# Single substitutions in a minibinder against an Acetobacter Mor domain protein

The target is a Mor transcription activator domain-containing protein from Acetobacter.

Target sequence: MSDVPESVECLVDAAGVDTVLAFLEAFGGTRMYVPKRADTSQLTQMYGDELAGAICSYFGPGYWDVPMHKAWRVLCYRNAGMTVGEMATRTGLSERQIYATLKRARETGTRVCAPRARCRVDERQISLF

Starting binder sequence: SLMAIAEKLYDLIVKIMKFNFSPEEVEKMKKELEKAGFSADDLMDELINQFNMLMPVMSPEQREEMMKEFDELMAEYDAARAAQ

The predicted pose of the binder on its target:
């Protein structure tokens, strides 16, 4: 079925692949403090209540080390029709690493679940009260 | 008391803002925060938001220092809240 990494399956189930990708692009590899309540979190404003709610429910409250999942993201970007250059920009991987990732996925039969929900990508915001 | 904690929350929010924003931007943000009126709960929500938005761009040393301050203040906030 889906080759979604186990650590983010609950998020993909709740909010879809595109929303989770956008979140991981901004926060992957960093630590965050997951609030008790999602409704007042800026995560809701940035990514919607489905993603924010799932993060708070499954990983909070408290600190959470957000996963990177660059290989999974490459496969998702390829499935969305991005160029290798765009994949490299979004992941920080070289084009050589992108090709190696795609080759490994082909050789192992790895498949990418690609629900086609559009991703909302927000710029980093200066606080506006 | 929650009033005393609110002042500490505000001070930490401002300290976090200074890591990424110019002095002019910080002053504008402070004025907007002051106009909104403050409960300790509102300031706690804003502190968490600011902390999370800035964590990815701080150095490891800055993160460690800020986490220590954040954790200490969170414990004080939780204690003050429980006393209500």
């Amino acid at each position: 079925m889906s080759d979604v990494p186990e650590s983010v399956e609950c998020l993909v189930d709740a909010a879809g692949v595109d929303t989770v990708l956008a979140f991981l692009e901004a926060f992957g590899g960093t630590r965050m403090y997951v609030p008790k309540r999602a409704d007042t979190s800026q995560l809701t404003q940035m990514y919607g209540d489905e993603l924010a709610g799932a993060i708070c429910s499954y990983f909070g409250p408290g600190y959470w080390d957000v996963p990177m999942h660059k290989a999974w993201r490459v496969l998702c970007y390829r499935n969305a029709g991005m160029t290798v250059g765009e994949m490299a920009t979004r992941t920080g991987l070289s084009e050589r690493q992108i090709y190696a990732t795609l080759k490994r996925a082909r050789e192992t039969g790895t498949r990418v679940c690609a629900p086609r929900a559009r991703c909302r990508v927000d710029e980093r915001q200066i606080s506006l009260f | 008391s929650l009033m005393a904690i609110a002042e500490k929350l505000y001070d930490l929010i401002v300290k976090i803002m200074k890591f990424n924003f110019s002095p002019e931007e910080v002053e504008k943000m402070k004025k907007e925060l002051e106009k909104a009126g403050f409960s300790a709960d509102d300031l706690m929500d804003e502190l968490i938001n600011q902390f999370n938005m800035l964590m990815p761009v701080m150095s490891p040393e800055q993160r460690e220092e800020m986490m220590k301050e954040f954790d200490e203040l969170m414990a004080e906030y939780d204690a003050a809240r429980a006393a209500q």

All structures and effects on binding described here are predicted by computation, and none has been measured.

## 1. E46→H

The substitution E46→H, in binder helix 3, is expected to reduce affinity. The glutamate has no persistent partner, and the histidine only grazes target T40 and Q42. The binder settles differently: its Q50 gains a hydrogen bond to target Q42, but its N49 loses one to that residue's backbone, and its F51 leaves target Y33 and Y63. These losses probably outweigh the gains, and E46 is retained.

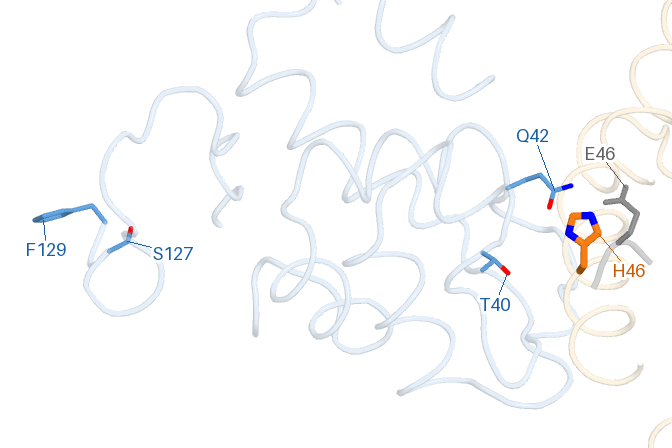
E46→H, with the old side chain in gray, the new one in orange, and target T40, Q42, S127 and F129 in blue. Throughout, dashed lines are the polar contacts of just the one model drawn; only those that persist from model to model count as bonds in the text.

## 2. M67→D

With M67→D in helix 4, predicted affinity decreases sharply. The methionine lies against target R31 and Y63, whereas the aspartate design cannot be placed reliably on the target. Despite the nearby arginine, a short carboxylate seems a poor replacement for a long nonpolar side chain. The parent sequence is kept.

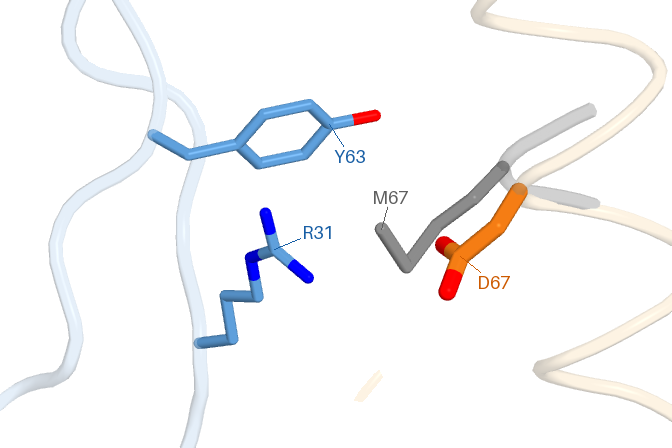
M67→D, shown with target R31 and Y63.

## 3. D45→E

Predicted affinity decreases with D45→E in helix 3. The aspartate forms a salt bridge with target R37, while the glutamate instead hydrogen-bonds to target T40. The charge is the same, so the extra methylene may steer the carboxylate into a less useful interaction. The binder keeps D45.

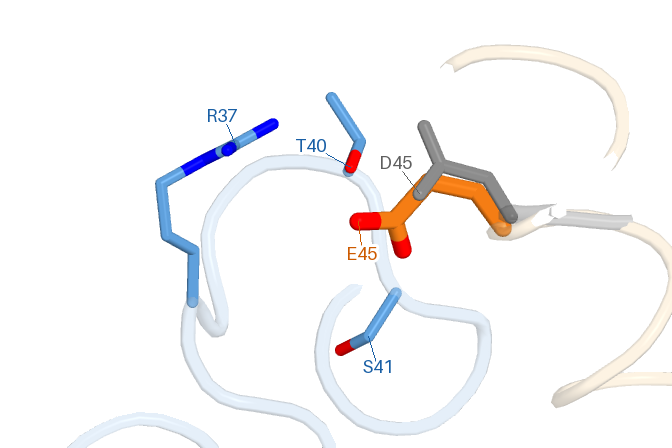
D45→E beside target R37, T40 and S41.

## 4. P56→L

P56→L, also in helix 3, is expected to reduce affinity. The proline rests on target F27 and T30, and the leucine meets target A26 and F27 as the binder repositions. Binder D42 gains a salt bridge to target R37, but binder F51 parts from target Y33 and Y63, and binder N49 loses its hydrogen bond to the target Q42 backbone. The bulkier residue may push the helix out of register, and it is not adopted.

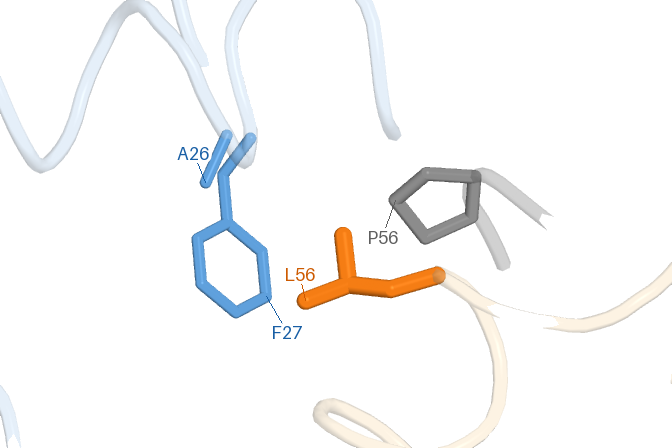
P56→L with target A26 and F27, the old binder superimposed on the new pose.

## 5. L33→M

A large decrease in predicted affinity follows L33→M in helix 2. The leucine makes no lasting contact with the target, yet the methionine design has no dependable binding mode. Interface contacts do not explain this, although an unbranched, flexible side chain might support the binder's fold less well. The substitution is dropped.

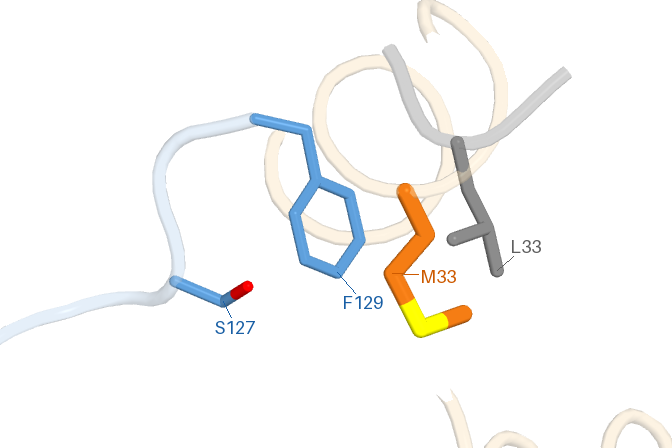
L33→M with target S127 and F129, the variant superimposed on the earlier design's pose.

## 6. I48→F

I48→F in helix 3 is expected to reduce affinity greatly. The isoleucine sits against target Y33, and with phenylalanine the binder's placement becomes uncertain. An aromatic ring could in principle stack with the tyrosine, but it is probably too bulky for this space. I48 stays.

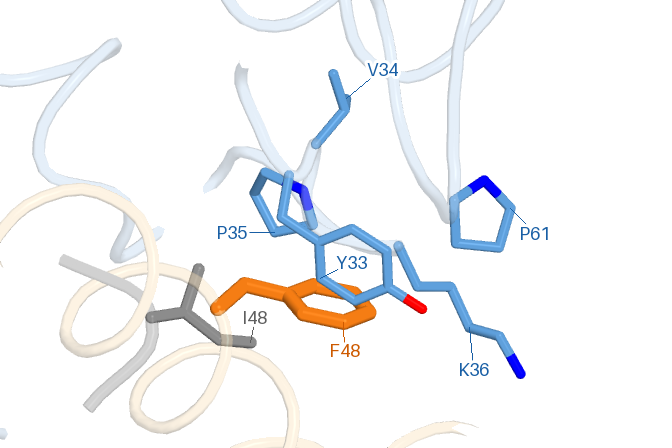
I48→F among target Y33, V34, P35, K36 and P61.

## 7. M67→K

Predicted affinity falls steeply with M67→K. No reliable complex emerges once lysine replaces the methionine that meets target R31 and Y63. Repulsion from the arginine may contribute, but aspartate also fares badly, so the simpler inference is that this site disfavors either charge. The parent sequence stands.

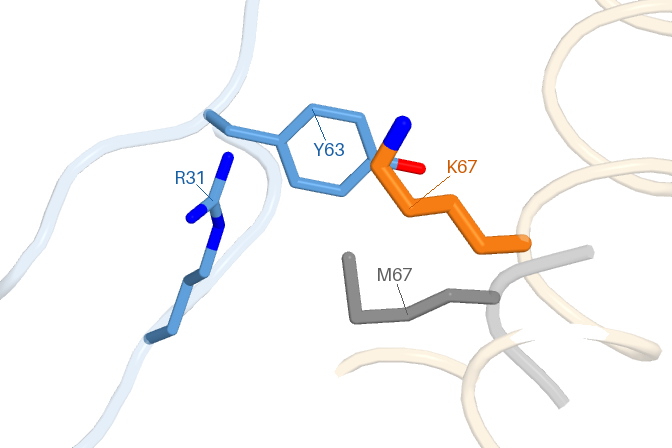
M67→K next to target R31 and Y63.

## 8. L33→I

L33→I leaves predicted affinity essentially unchanged. Neither residue engages the target consistently. Set beside the methionine result, this suggests that a branched aliphatic side chain suits this part of helix 2, perhaps for internal packing. With no clear gain, L33 remains.

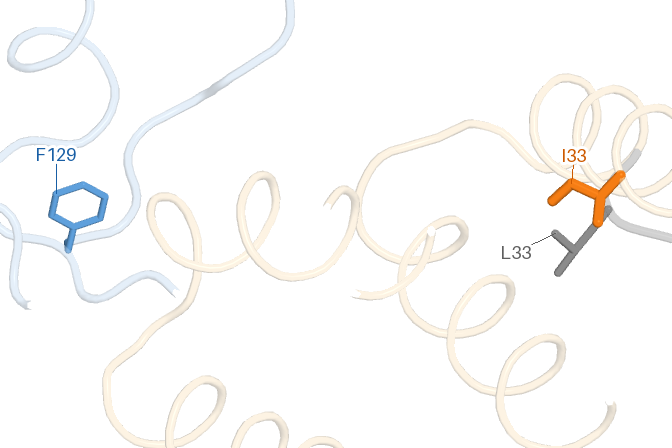
L33→I, shown with target F129.

## 9. D78→E

The substitution D78→E, in helix 4, is expected to enhance affinity. Neither acidic residue has a regular partner on the target, so direct contacts offer no explanation. Glutamate generally favors helices more than aspartate does and may steady helix 4, which carries several interface residues. This design becomes the parent sequence.

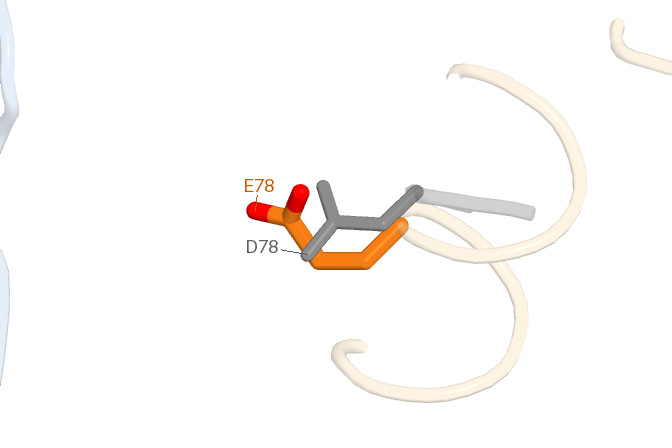
D78→E, with no target residue near enough to draw.

## 10. M29→R

With M29→R in helix 2, predicted affinity decreases markedly. Neither side chain holds a contact with the target here, but the binder moves. Its E78 gains a hydrogen bond to target Y33, while its F51 leaves that ring and its D45 and N49 lose their hold on target T40. The new charge may disturb packing between the binder's helices and so distort the interface indirectly. M29 is kept.

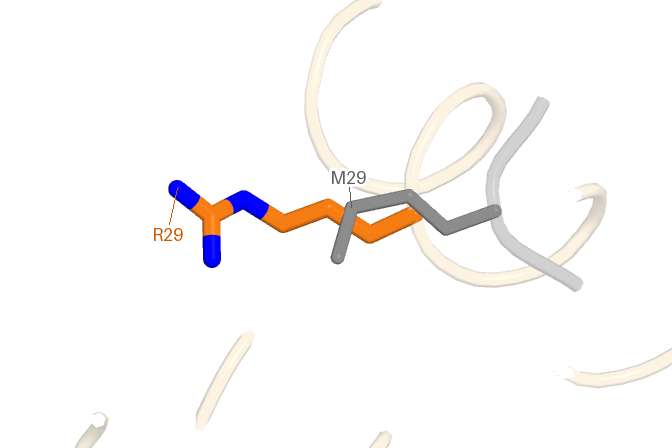
M29→R, with the old binder overlaid on the new pose and no target residue close enough to show.

## 11. M55→Q

Little change in predicted affinity accompanies M55→Q in helix 3. The methionine only brushes target R31, whereas the glutamine lies against target T30 and R31. The closer fit may be offset by the cost of partly burying a polar amide. The substitution is not carried forward.

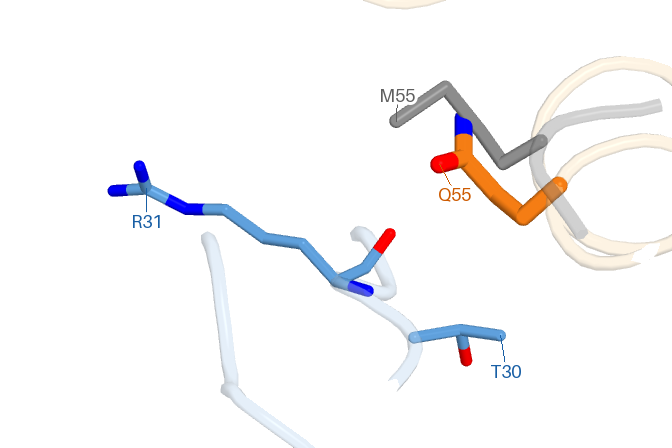
M55→Q beside target T30 and R31.

## 12. I48→V

I48→V lowers predicted affinity. Valine reaches target Y33 and P35, just as isoleucine does in the parent sequence. However, binder D45 loses contact with target T40, and binder N49 no longer hydrogen-bonds to that residue's backbone. Together with the phenylalanine result, this suggests a narrow size preference, and isoleucine is retained.

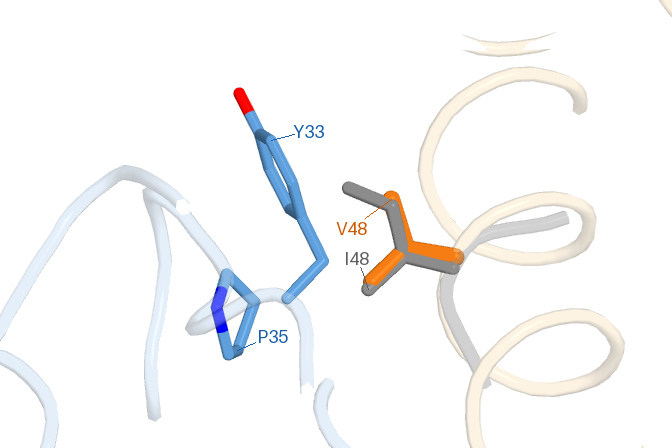
I48→V with target Y33 and P35.

## 13. L54→A

Predicted affinity increases with L54→A in helix 3. Neither residue makes sustained contact with the target, so the cause is unclear. A small, helix-favoring alanine might let the neighboring interface residues seat more comfortably. The parent sequence now carries L54→A/D78→E.

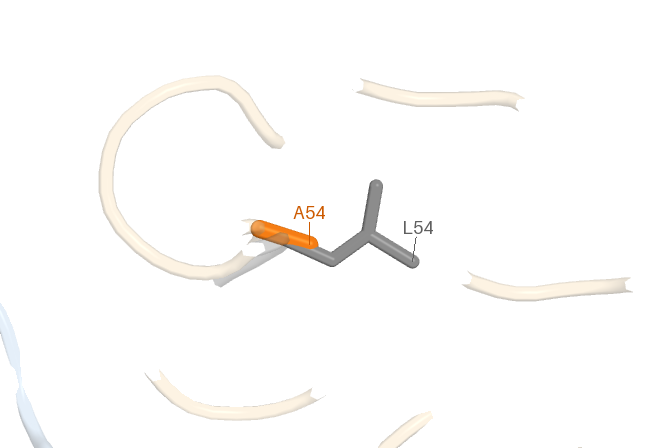
L54→A, with no target residue within drawing range.

## 14. F70→L

F70→L in helix 4 is expected to reduce affinity. The phenylalanine contacts target Y33, and the leucine touches both Y33 and Y63. Elsewhere, binder M67 gains a backbone hydrogen bond to target Y63, but binder N49 loses its links to target T40 and S41, and binder P56 separates from target F27. The aromatic ring may help keep helix 3 aligned on the target, and F70 is kept.

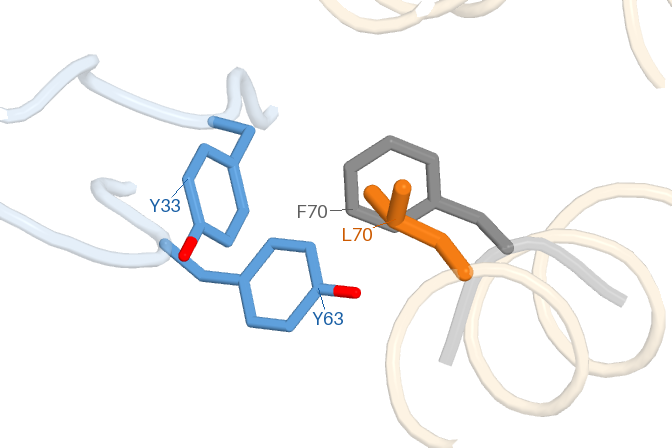
F70→L alongside target Y33 and Y63.

## 15. M55→L

M55→L in helix 3 is expected to enhance affinity. In the parent sequence the methionine leans on target R31, while the leucine settles against target T30 and M32. Binder F70 also gains contact with target Y63, although some packing is lost, including that of binder N52 with target Y33. Glutamine also reached T30, without benefit, so leucine's nonpolar contact with M32 is a plausible source of the gain. The substitution joins the parent sequence.

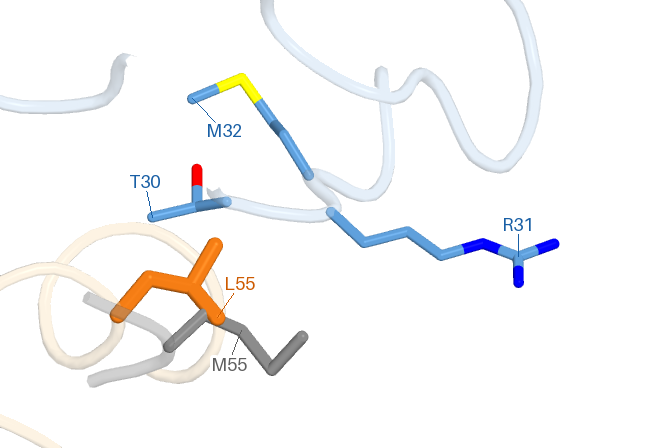
M55→L with target T30, R31 and M32.

## 16. R63→L

Predicted affinity drops substantially with R63→L in helix 4. The arginine only skims target G29 and T30, and the leucine keeps no contact. The binder reorients, and its E78 forms a salt bridge with target R37, but its N49 loses the backbone hydrogen bonds to target T40 and Q42 along with contact to S41. The arginine may help set the binder's orientation despite its light touch, and it is retained.

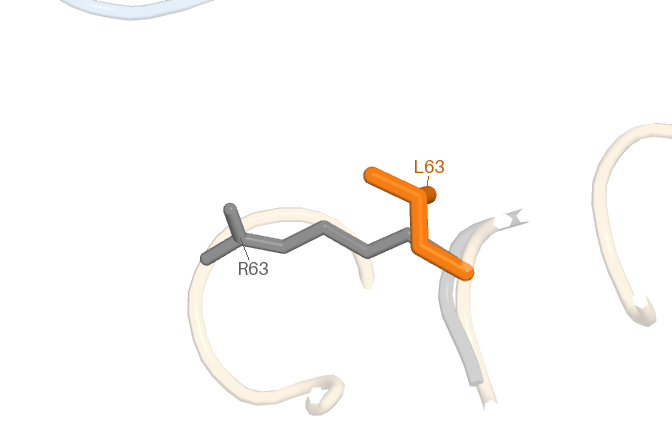
R63→L, with the old binder superimposed on the new pose and no target residue near enough to draw.

## Final design and target preferences

The best design carries L54→A/M55→L/D78→E. Its predicted affinity is far higher than that of the starting binder, and its interface is modelled with confidence.

Final binder sequence: SLMAIAEKLYDLIVKIMKFNFSPEEVEKMKKELEKAGFSADDLMDELINQFNMALPVMSPEQREEMMKEFDELMAEYEAARAAQ

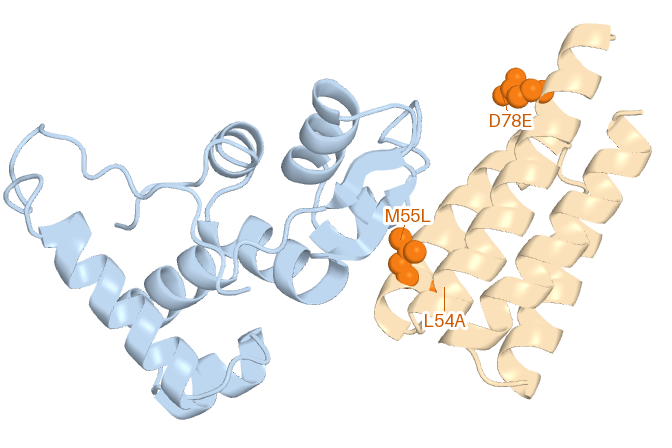
The final complex, with the target in pale blue, the binder in pale orange, and side chains that differ from the start as orange spheres.

The predictions favor a binder whose helices 3 and 4 cover the target's strand residues Y33 and Y63 with mostly nonpolar side chains. Binder I48, F51, F70 and M74 meet Y33, while binder F51, M67, F70 and D71 meet Y63, with D71 adding a hydrogen bond. Among the residues tried, isoleucine is preferred at 48, methionine at 67 and phenylalanine at 70. Binder M53, L55 and P56 extend the packing across target A26, F27, T30, M32 and M46, with leucine favored at 55 and compact proline at 56.

Two binder asparagines provide polar anchors to the target backbone, N49 at T40 and Q42, and N52 at Y33. Neither is substituted directly, but lost N49 hydrogen bonds repeatedly accompany lower predicted affinity. Around this core, the predictions favor binder D45, A54, R63 and E78, with M29 and a branched aliphatic residue at 33. They disfavor charge at 67, a larger or smaller residue at 48, and substitutions that gain new contacts at the expense of those made by binder N49 and F51.